# Mutating a nanobody against a carrier domain-containing protein

Target, a carrier domain-containing protein: MAEVAGKLREVFVEALDLDGEVDVENLKYRDIEAWDSVGHMALVAAIEDEFDVEFDTDQVIDMSSFKVAVDMVTDLQNK

Starting nanobody (both chains are numbered sequentially): QVQLVESGGGLVQAGASLRLSCAASGSEFDLDDGAVGWYRQAPGKQRELVAAIGISSDSTNYADSVKGRFTISRDRAKNMVYLQMNSLKPEDTAVYYCNFLDMEEDGILNSWGQGTQVTVSS

In silico complex, binder last:
């Protein structure tokens, strides 16, 4: 949980080019301009690469916040 | 429902250029506030995002492996999205797919089409 969240935070910062003022823990799709549909495609790809997972269609669409992303990645790693 | 058809692939030598086309049908593509992504999948490998462009914003994103060589663009009048691929390398060999994502409301991610084969020989 904490290790996944830490890695995932780094992925969000890099993929969405976030500055230090963004509250990543509470971030939701479209809270910032960078997390639009293009940013979402980039973010999903970066997460898949970092954690060596592949999301299905429902997972891509449901991943609408950092908190949900942490839960999804954690669940996939626990199989 | 938007249907996407990929075209423009072929067999080329390293260093050559190709332009892939993603044709959309249906009025929703022009009205949607989403993005089109070009993806590729080589045999035995996971599908990867190559480039994406916002339908309303024209913002772009590129994979590190193609930055400076590939350019994504769109023609709003023709409802087309293009991937210009310059300085092609053998490692760019893959089936290329375009897909549409809109995160608003119920969300839409199109089913994968047949794709277009790009083969780069040395």
């Amino acid at each position: 949980m904490a290790e996944v969240a830490g890695k995932l935070r780094e992925v969000f910062v890099e993929a969405l080019d976030l500055d230090g003022e963004v509250d990543v823990e509470n971030l939701k799709y479209r809270d910032i301009e960078a997390w639009d549909s293009v940013g979402h495609m980039a973010l999903v790809a970066a997460i898949e690469d970092e954690f060596d997972v592949e999301f299905d269609t429902d997972q891509v669409i449901d991943m609408s916040s950092f908190k949900v992303a942490v839960d999804m990645v954690t669940d996939l790693q626990n199989k | 429902q938007v249907q996407l058809v990929e075209s423009g692939g072929g067999l080329v030598q390293a260093g050559a250029s190709l332009r892939l086309s993603c044709a959309a049908s249906g009025s929703e593509f022009d009205l949607d506030d989403g993005a089109v992504g070009w993806y590729r999948q080589a045999p035995g490998k996971q599908r990867e995002l190559v480039a994406a462009i916002g339908i309303s914003s024209d913002s772009t994103n590129y994979a590190d492996s193609v930055k400076g060589r590939f350019t994504i663009s769109r023609d709003r009048a023709k409802n087309m999205v293009y991937l210009q691929m310059n300085s092609l390398k053998p490692e760019d060999t893959a089936v290329y797919y375009c897909n549409f994502l809109d995160m608003e409301e119920d969300g839409i991610l199109n089913s994968w089409g047949q794709g277009t084969q790009v083969t780069v020989s040395s």

All structures and binding effects here are computed predictions, not measurements.

## Step 1: A35Q/A52L

Think of A35Q/A52L as a large predicted downgrade from the starting design, our first reference. In that design, CDR1's Ala35 rests against target Ser37 and Val38, and CDR2's Ala52 against target Met41, all helix residues. The variant cannot be placed reliably, perhaps because one or both larger side chains lack room.

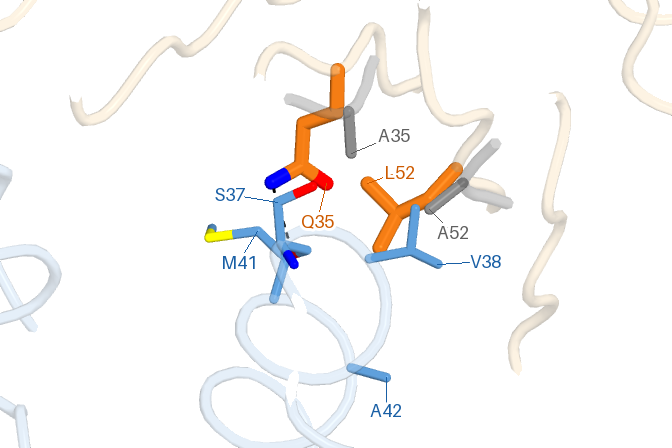
A35Q/A52L near target Ser37, Val38, Met41 and Ala42, with old side chains gray, new ones orange and target residues blue. These views use one predicted model apiece and draw its polar contacts as dashes; some don't hold up in repeat predictions, and the text doesn't count them.

## Step 2: G34A/S59R/L109S/N110M

It seems from the prediction that G34A/S59R/L109S/N110M binds more strongly than the reference. In CDR2, Ser59 only grazed target Asp36 and Val38; the long, positive Arg59 lies against both and forms a salt bridge with the aspartate. In CDR3, Met110 covers target Thr57, Val60 and Ile61, taking over the largely hydrophobic patch that Leu109 gives up. CDR1's Ala34 changes little, and its neighbor Asp33 loses a salt bridge to target Arg30.

The arginine and methionine are plausible contributors, though neither is tested alone. All four mutations carry forward.

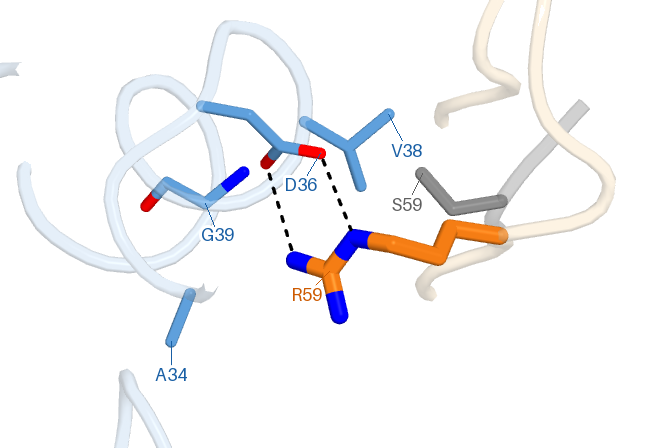
S59R beside target Ala34, Asp36, Val38 and Gly39.

## Step 3: A52Y/M103Q

The computed verdict on A52Y/M103Q is that it hurts binding badly. CDR3's Met103 lay among target Tyr29, Trp35, Asp36, Ser37 and His40, whereas the polar Gln103 hydrogen-bonds to target Arg30 instead. Tyr52 meets target Met41, but the nanobody shifts and its framework Leu49 leaves target Ala45. The new hydrogen bond may be poor compensation for that snug methionine.

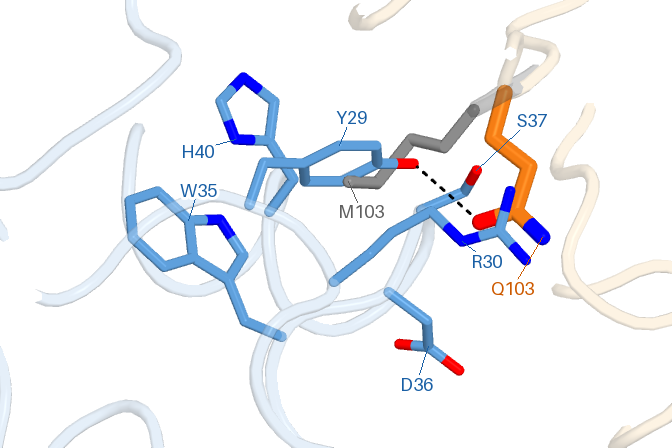
M103Q among target Tyr29, Arg30, Trp35, Asp36, Ser37 and His40.

## Step 4: D33Y/G37W/R59P/E104F

Consider D33Y/G37W/R59P/E104F, which is predicted to worsen binding sharply. It removes the binder's Asp33, a hydrogen-bond partner of target Ser37, and Arg59, the salt-bridge partner of target Asp36. Bulky rings also replace binder Gly37, near target Met41, and Glu104, whose backbone bonded to target Tyr29. No dependable pose emerges, so the damage cannot be traced to one mutation.

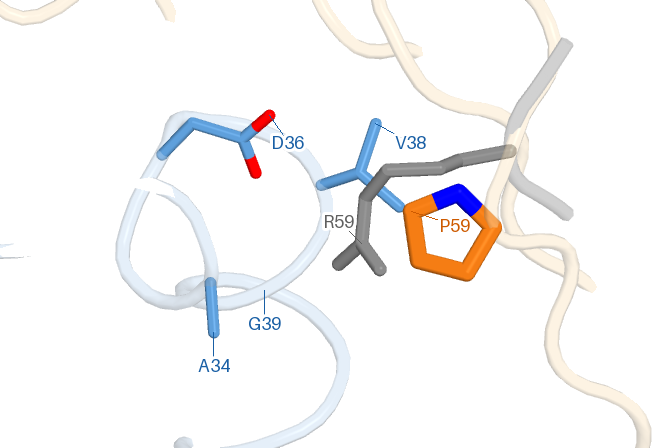
R59P with target Ala34, Asp36, Val38 and Gly39.

## Step 5: A35P/S109D

For A35P/S109D, the predicted call is reduced binding. Binder Pro35 keeps alanine's contacts with target Ser37 and Met41 but loses Val38, while Asp109 gives up serine's faint touch on target Ile61. Binder Asp33 also loses a backbone hydrogen bond to target Ser37, suggesting that the rigid proline may reshape CDR1.

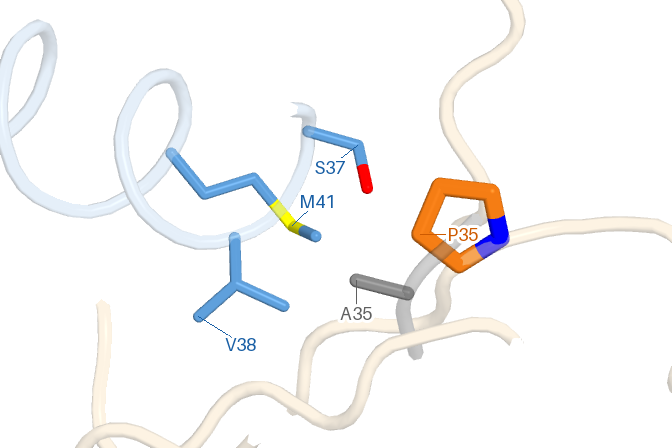
A35P against target Ser37, Val38 and Met41.

## Step 6: D102N/I108P

Think of D102N/I108P, both in CDR3, as a predicted upgrade. Ile108 touched target Tyr29, His40 and Ile61, and Pro108 keeps only Ile61; Asn102 loses aspartate's marginal contact with target Ser37.

Those losses don't explain a gain, but a change in CDR1 might. Binder Asp33 leaves the like-charged target Asp36, regains its salt bridge with target Arg30 and hydrogen-bonds to Tyr29. Proline may also stiffen CDR3. Both mutations join the reference.

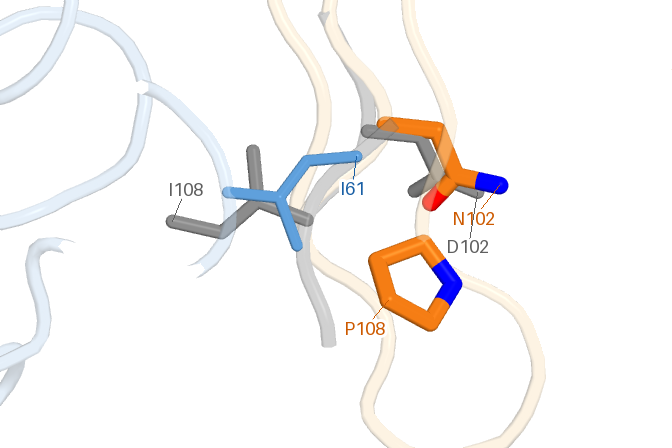
I108P and D102N with target Ile61, the old binder laid onto the new pose.

## Step 7: V36I/D58G

In the model, V36I/D58G seems to bind about as strongly as the reference. Binder position 36 only brushes target Met41 with either side chain, and position 58 makes no lasting contact. Some packing is lost elsewhere, including binder Asn61 against target Ala42, at no evident cost. The reference stays.

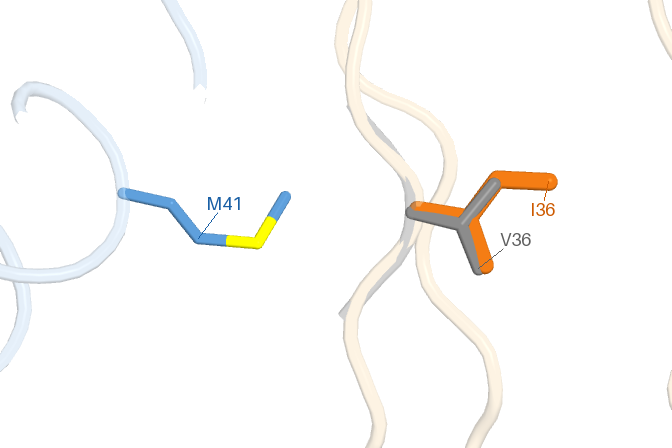
V36I near target Met41.

## Step 8: S57T/L101A

The note on S57T/L101A reads: expected to hurt binding severely. CDR3's Leu101 sat against target Met41, which the short Ala101 hardly reaches. Binder position 57 stays off the interface, and framework Arg47 loses its salt bridge to target Glu54. Lost hydrophobic cover over the target methionine is a plausible cause.

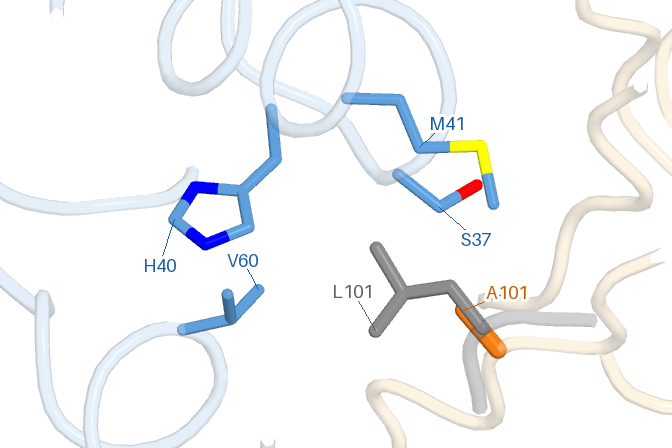
L101A facing target Ser37, His40, Met41 and Val60.

## Step 9: A34F/I53D

Consider A34F/I53D, which the prediction makes a far weaker binder. The backbone of binder Ala34 hydrogen-bonded to target Ser37, but Phe34 makes no stable contact, and binder Asp33 loses target Tyr29 and Arg30. In CDR2, Asp53 skims target Val38 as isoleucine did. The ring may displace CDR1, or the new charge may sit poorly in a formerly hydrophobic spot.

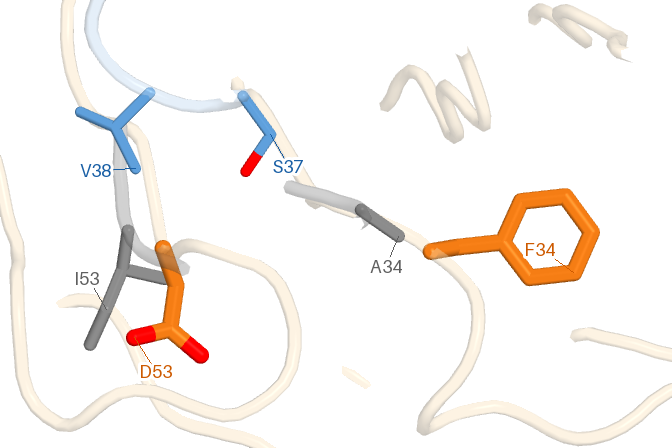
A34F/I53D near target Ser37 and Val38.

## Step 10: A52D/S109K

A52D/S109K draws a predicted call of greatly reduced binding. Binder Ala52 nestled against target Met41, and Ser109 lightly touched target Ile61. Both mutations bring charges toward hydrophobic side chains, which may be why the model finds no convincing complex.

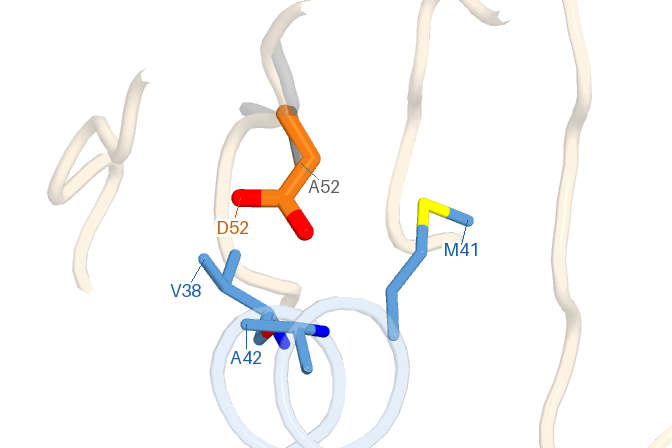
A52D with target Val38, Met41 and Ala42, the variant laid onto the earlier design's pose.

## Step 11: D33E/S57N/N61V/P108S

Think of D33E/S57N/N61V/P108S as a downgrade to predicted binding. Binder Glu33 keeps the negative charge and still touches target Arg30, yet loses the salt bridge and the hydrogen bond to target Tyr29, hinting that side-chain length matters here. Binder Val61 contacts target Val38 in place of Ala42, Asn57 grazes target Asp36, and Ser108 retains target Ile61.

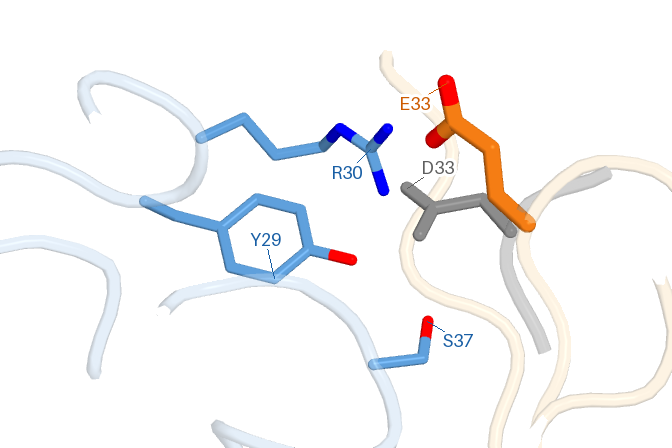
D33E beside target Tyr29, Arg30 and Ser37.

## Step 12: I53P/R59P

It seems that I53P/R59P binds far less strongly than the reference, going by the model. Binder Pro59 loses all of arginine's contacts: the salt bridge to target Asp36, packing with Val38 and a hydrogen bond to the backbone of target Ala34. Pro53 meets target Met41, but the pose moves and brings binder Glu48 and Asp64 near target Glu54 and Asp49, where like charges probably repel.

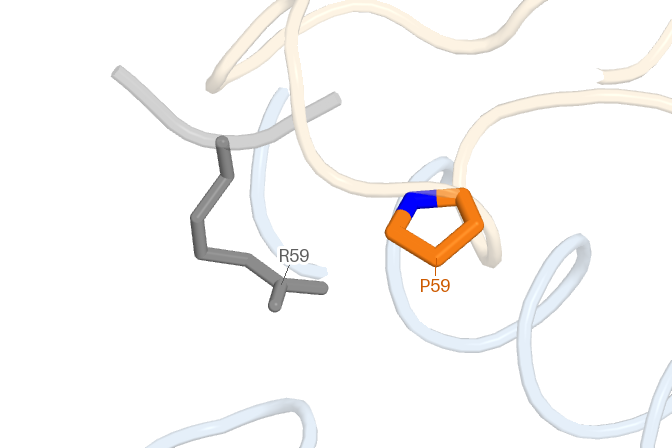
R59P, the old binder laid onto the new pose, with no target residue close enough to draw.

## Step 13: A52M/T60I/M103F/S109D

The forecast for A52M/T60I/M103F/S109D is much poorer binding. Binder Phe103 adds target Ser37 and Ile61 to methionine's Tyr29 and His40, while Ile60 and Asp109 remain at the margins. Met52 still touches target Met41, but framework Leu49 no longer does. Crowding is a possible cause, since every larger residue tried at binder position 52 has come in a much weaker predicted design.

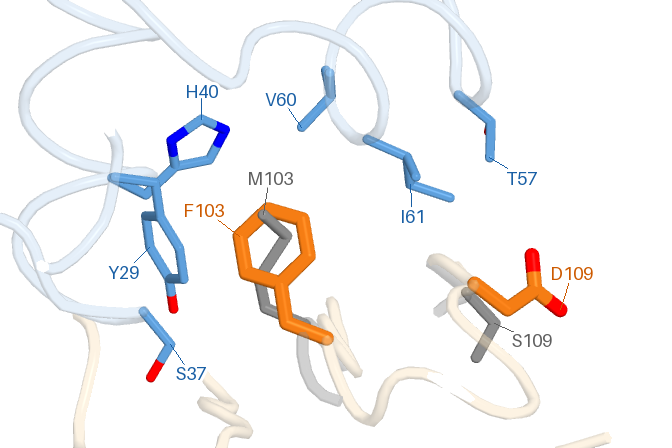
M103F and S109D with target Tyr29, Ser37, His40, Thr57, Val60 and Ile61.

## Step 14: G37N/R59G/L101F/M103W

Consider G37N/R59G/L101F/M103W, which is expected to worsen binding greatly. Binder Phe101 extends beyond target Met41 to Ser37 and His40, Trp103 adds target Trp35, and Asn37 settles against target Met41. However, Gly59 cannot bridge to target Asp36, and binder Asp33 loses target Tyr29. The extra bulk may not fit, or may fail to repay the lost polar bonds.

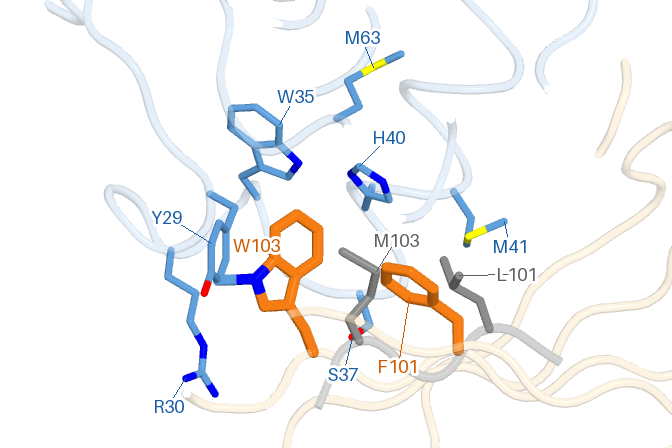
M103W and L101F among target Tyr29, Arg30, Trp35, Ser37, His40, Met41 and Met63.

## Step 15: A35K/T60N

The predicted call on A35K/T60N is a steep drop in binding, with no trustworthy pose. Binder Thr60 only skirted target Val38, whereas Ala35 sat directly against target Ser37 and Val38. Lysine is the likelier culprit: like glutamine earlier, it may be too long for this spot.

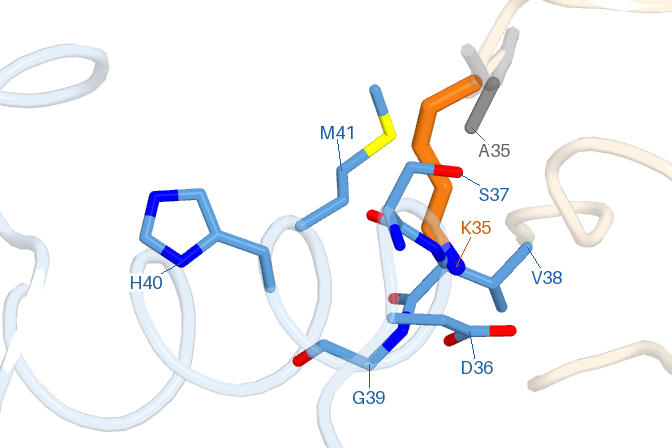
A35K with target Asp36 through Met41, the variant laid onto the earlier design's pose.

## Step 16: D32Y/T60S

Think of D32Y/T60S as neutral for predicted binding. CDR1's Tyr32 leans against target Arg30, which aspartate scarcely reached, and Ser60 grazes target Val38 as threonine did. The added contact brings no clear benefit, so neither mutation is kept.

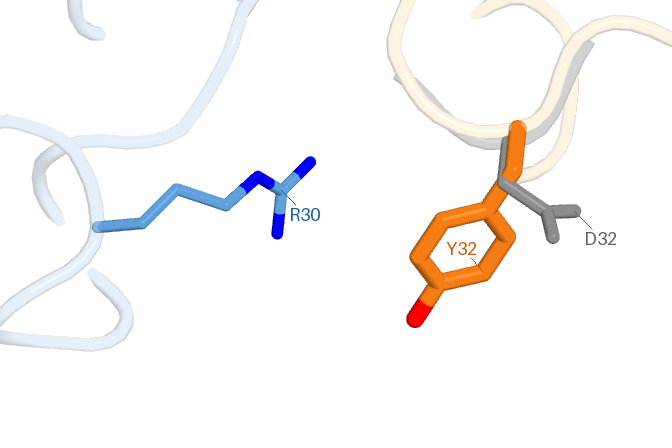
D32Y next to target Arg30.

## Step 17: G54D/L101K

By the prediction, G54D/L101K seems to bind much less strongly than the reference. CDR2's Gly54 just brushed target Val38; Asp54 hydrogen-bonds to target Ser37 but sits near the equally negative Asp36. Lys101 retains leucine's contact with target Met41 and reaches Val60, bringing a charge into a hydrophobic patch. Either mismatch could be costly, and framework Gln46 and Arg47 also lose contacts with target Glu54.

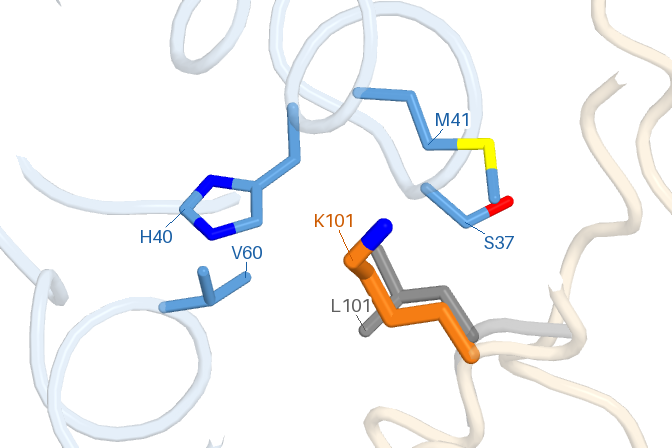
L101K with target Ser37, His40, Met41 and Val60.

## What this target wants

The best design comes from step 6 and carries G34A/S59R/D102N/I108P/L109S/N110M. It has a confidently modelled interface and is predicted to bind far better than the start.

Final sequence: QVQLVESGGGLVQAGASLRLSCAASGSEFDLDDAAVGWYRQAPGKQRELVAAIGISSDRTNYADSVKGRFTISRDRAKNMVYLQMNSLKPEDTAVYYCNFLNMEEDGPSMSWGQGTQVTVSS

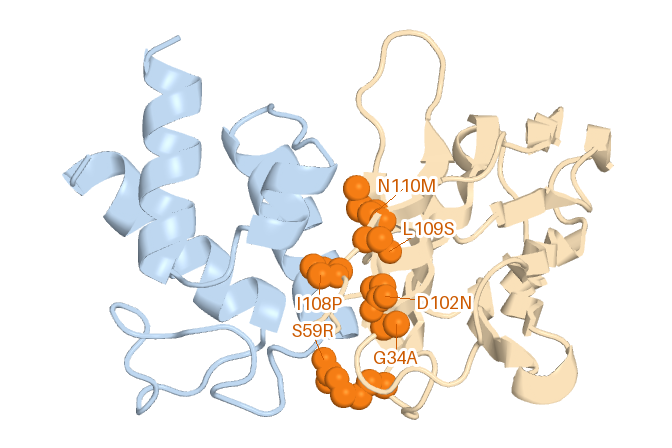
The final complex, target pale blue and binder pale orange, with side chains that differ from the start as orange spheres.

The predictions favor close-fitting hydrophobic side chains over the target's helices, though no mutation was tested alone. That means small alanines at binder positions 35 and 52, Leu49 and Leu101 against target Met41, and a flexible Met103 against target Tyr29 and His40. Binder Pro108 and Met110 cover the patch formed by target Thr57, Val60 and Ile61.

Around this core, they favor matched charges: binder Asp33 with target Arg30, Arg59 with target Asp36, and framework Arg47 with target Glu48 and Glu54. Binder positions 32, 36, 58 and 60 tolerate the changes in steps 7 and 16 without predicted gain.

The changes to avoid, on these predictions, are enlarging binder positions 34, 35 or 52, replacing Arg59, Leu101 or Met103, and putting charges against hydrophobic patches or acids beside target Asp36. Extra contacts alone are a poor guide to a better design.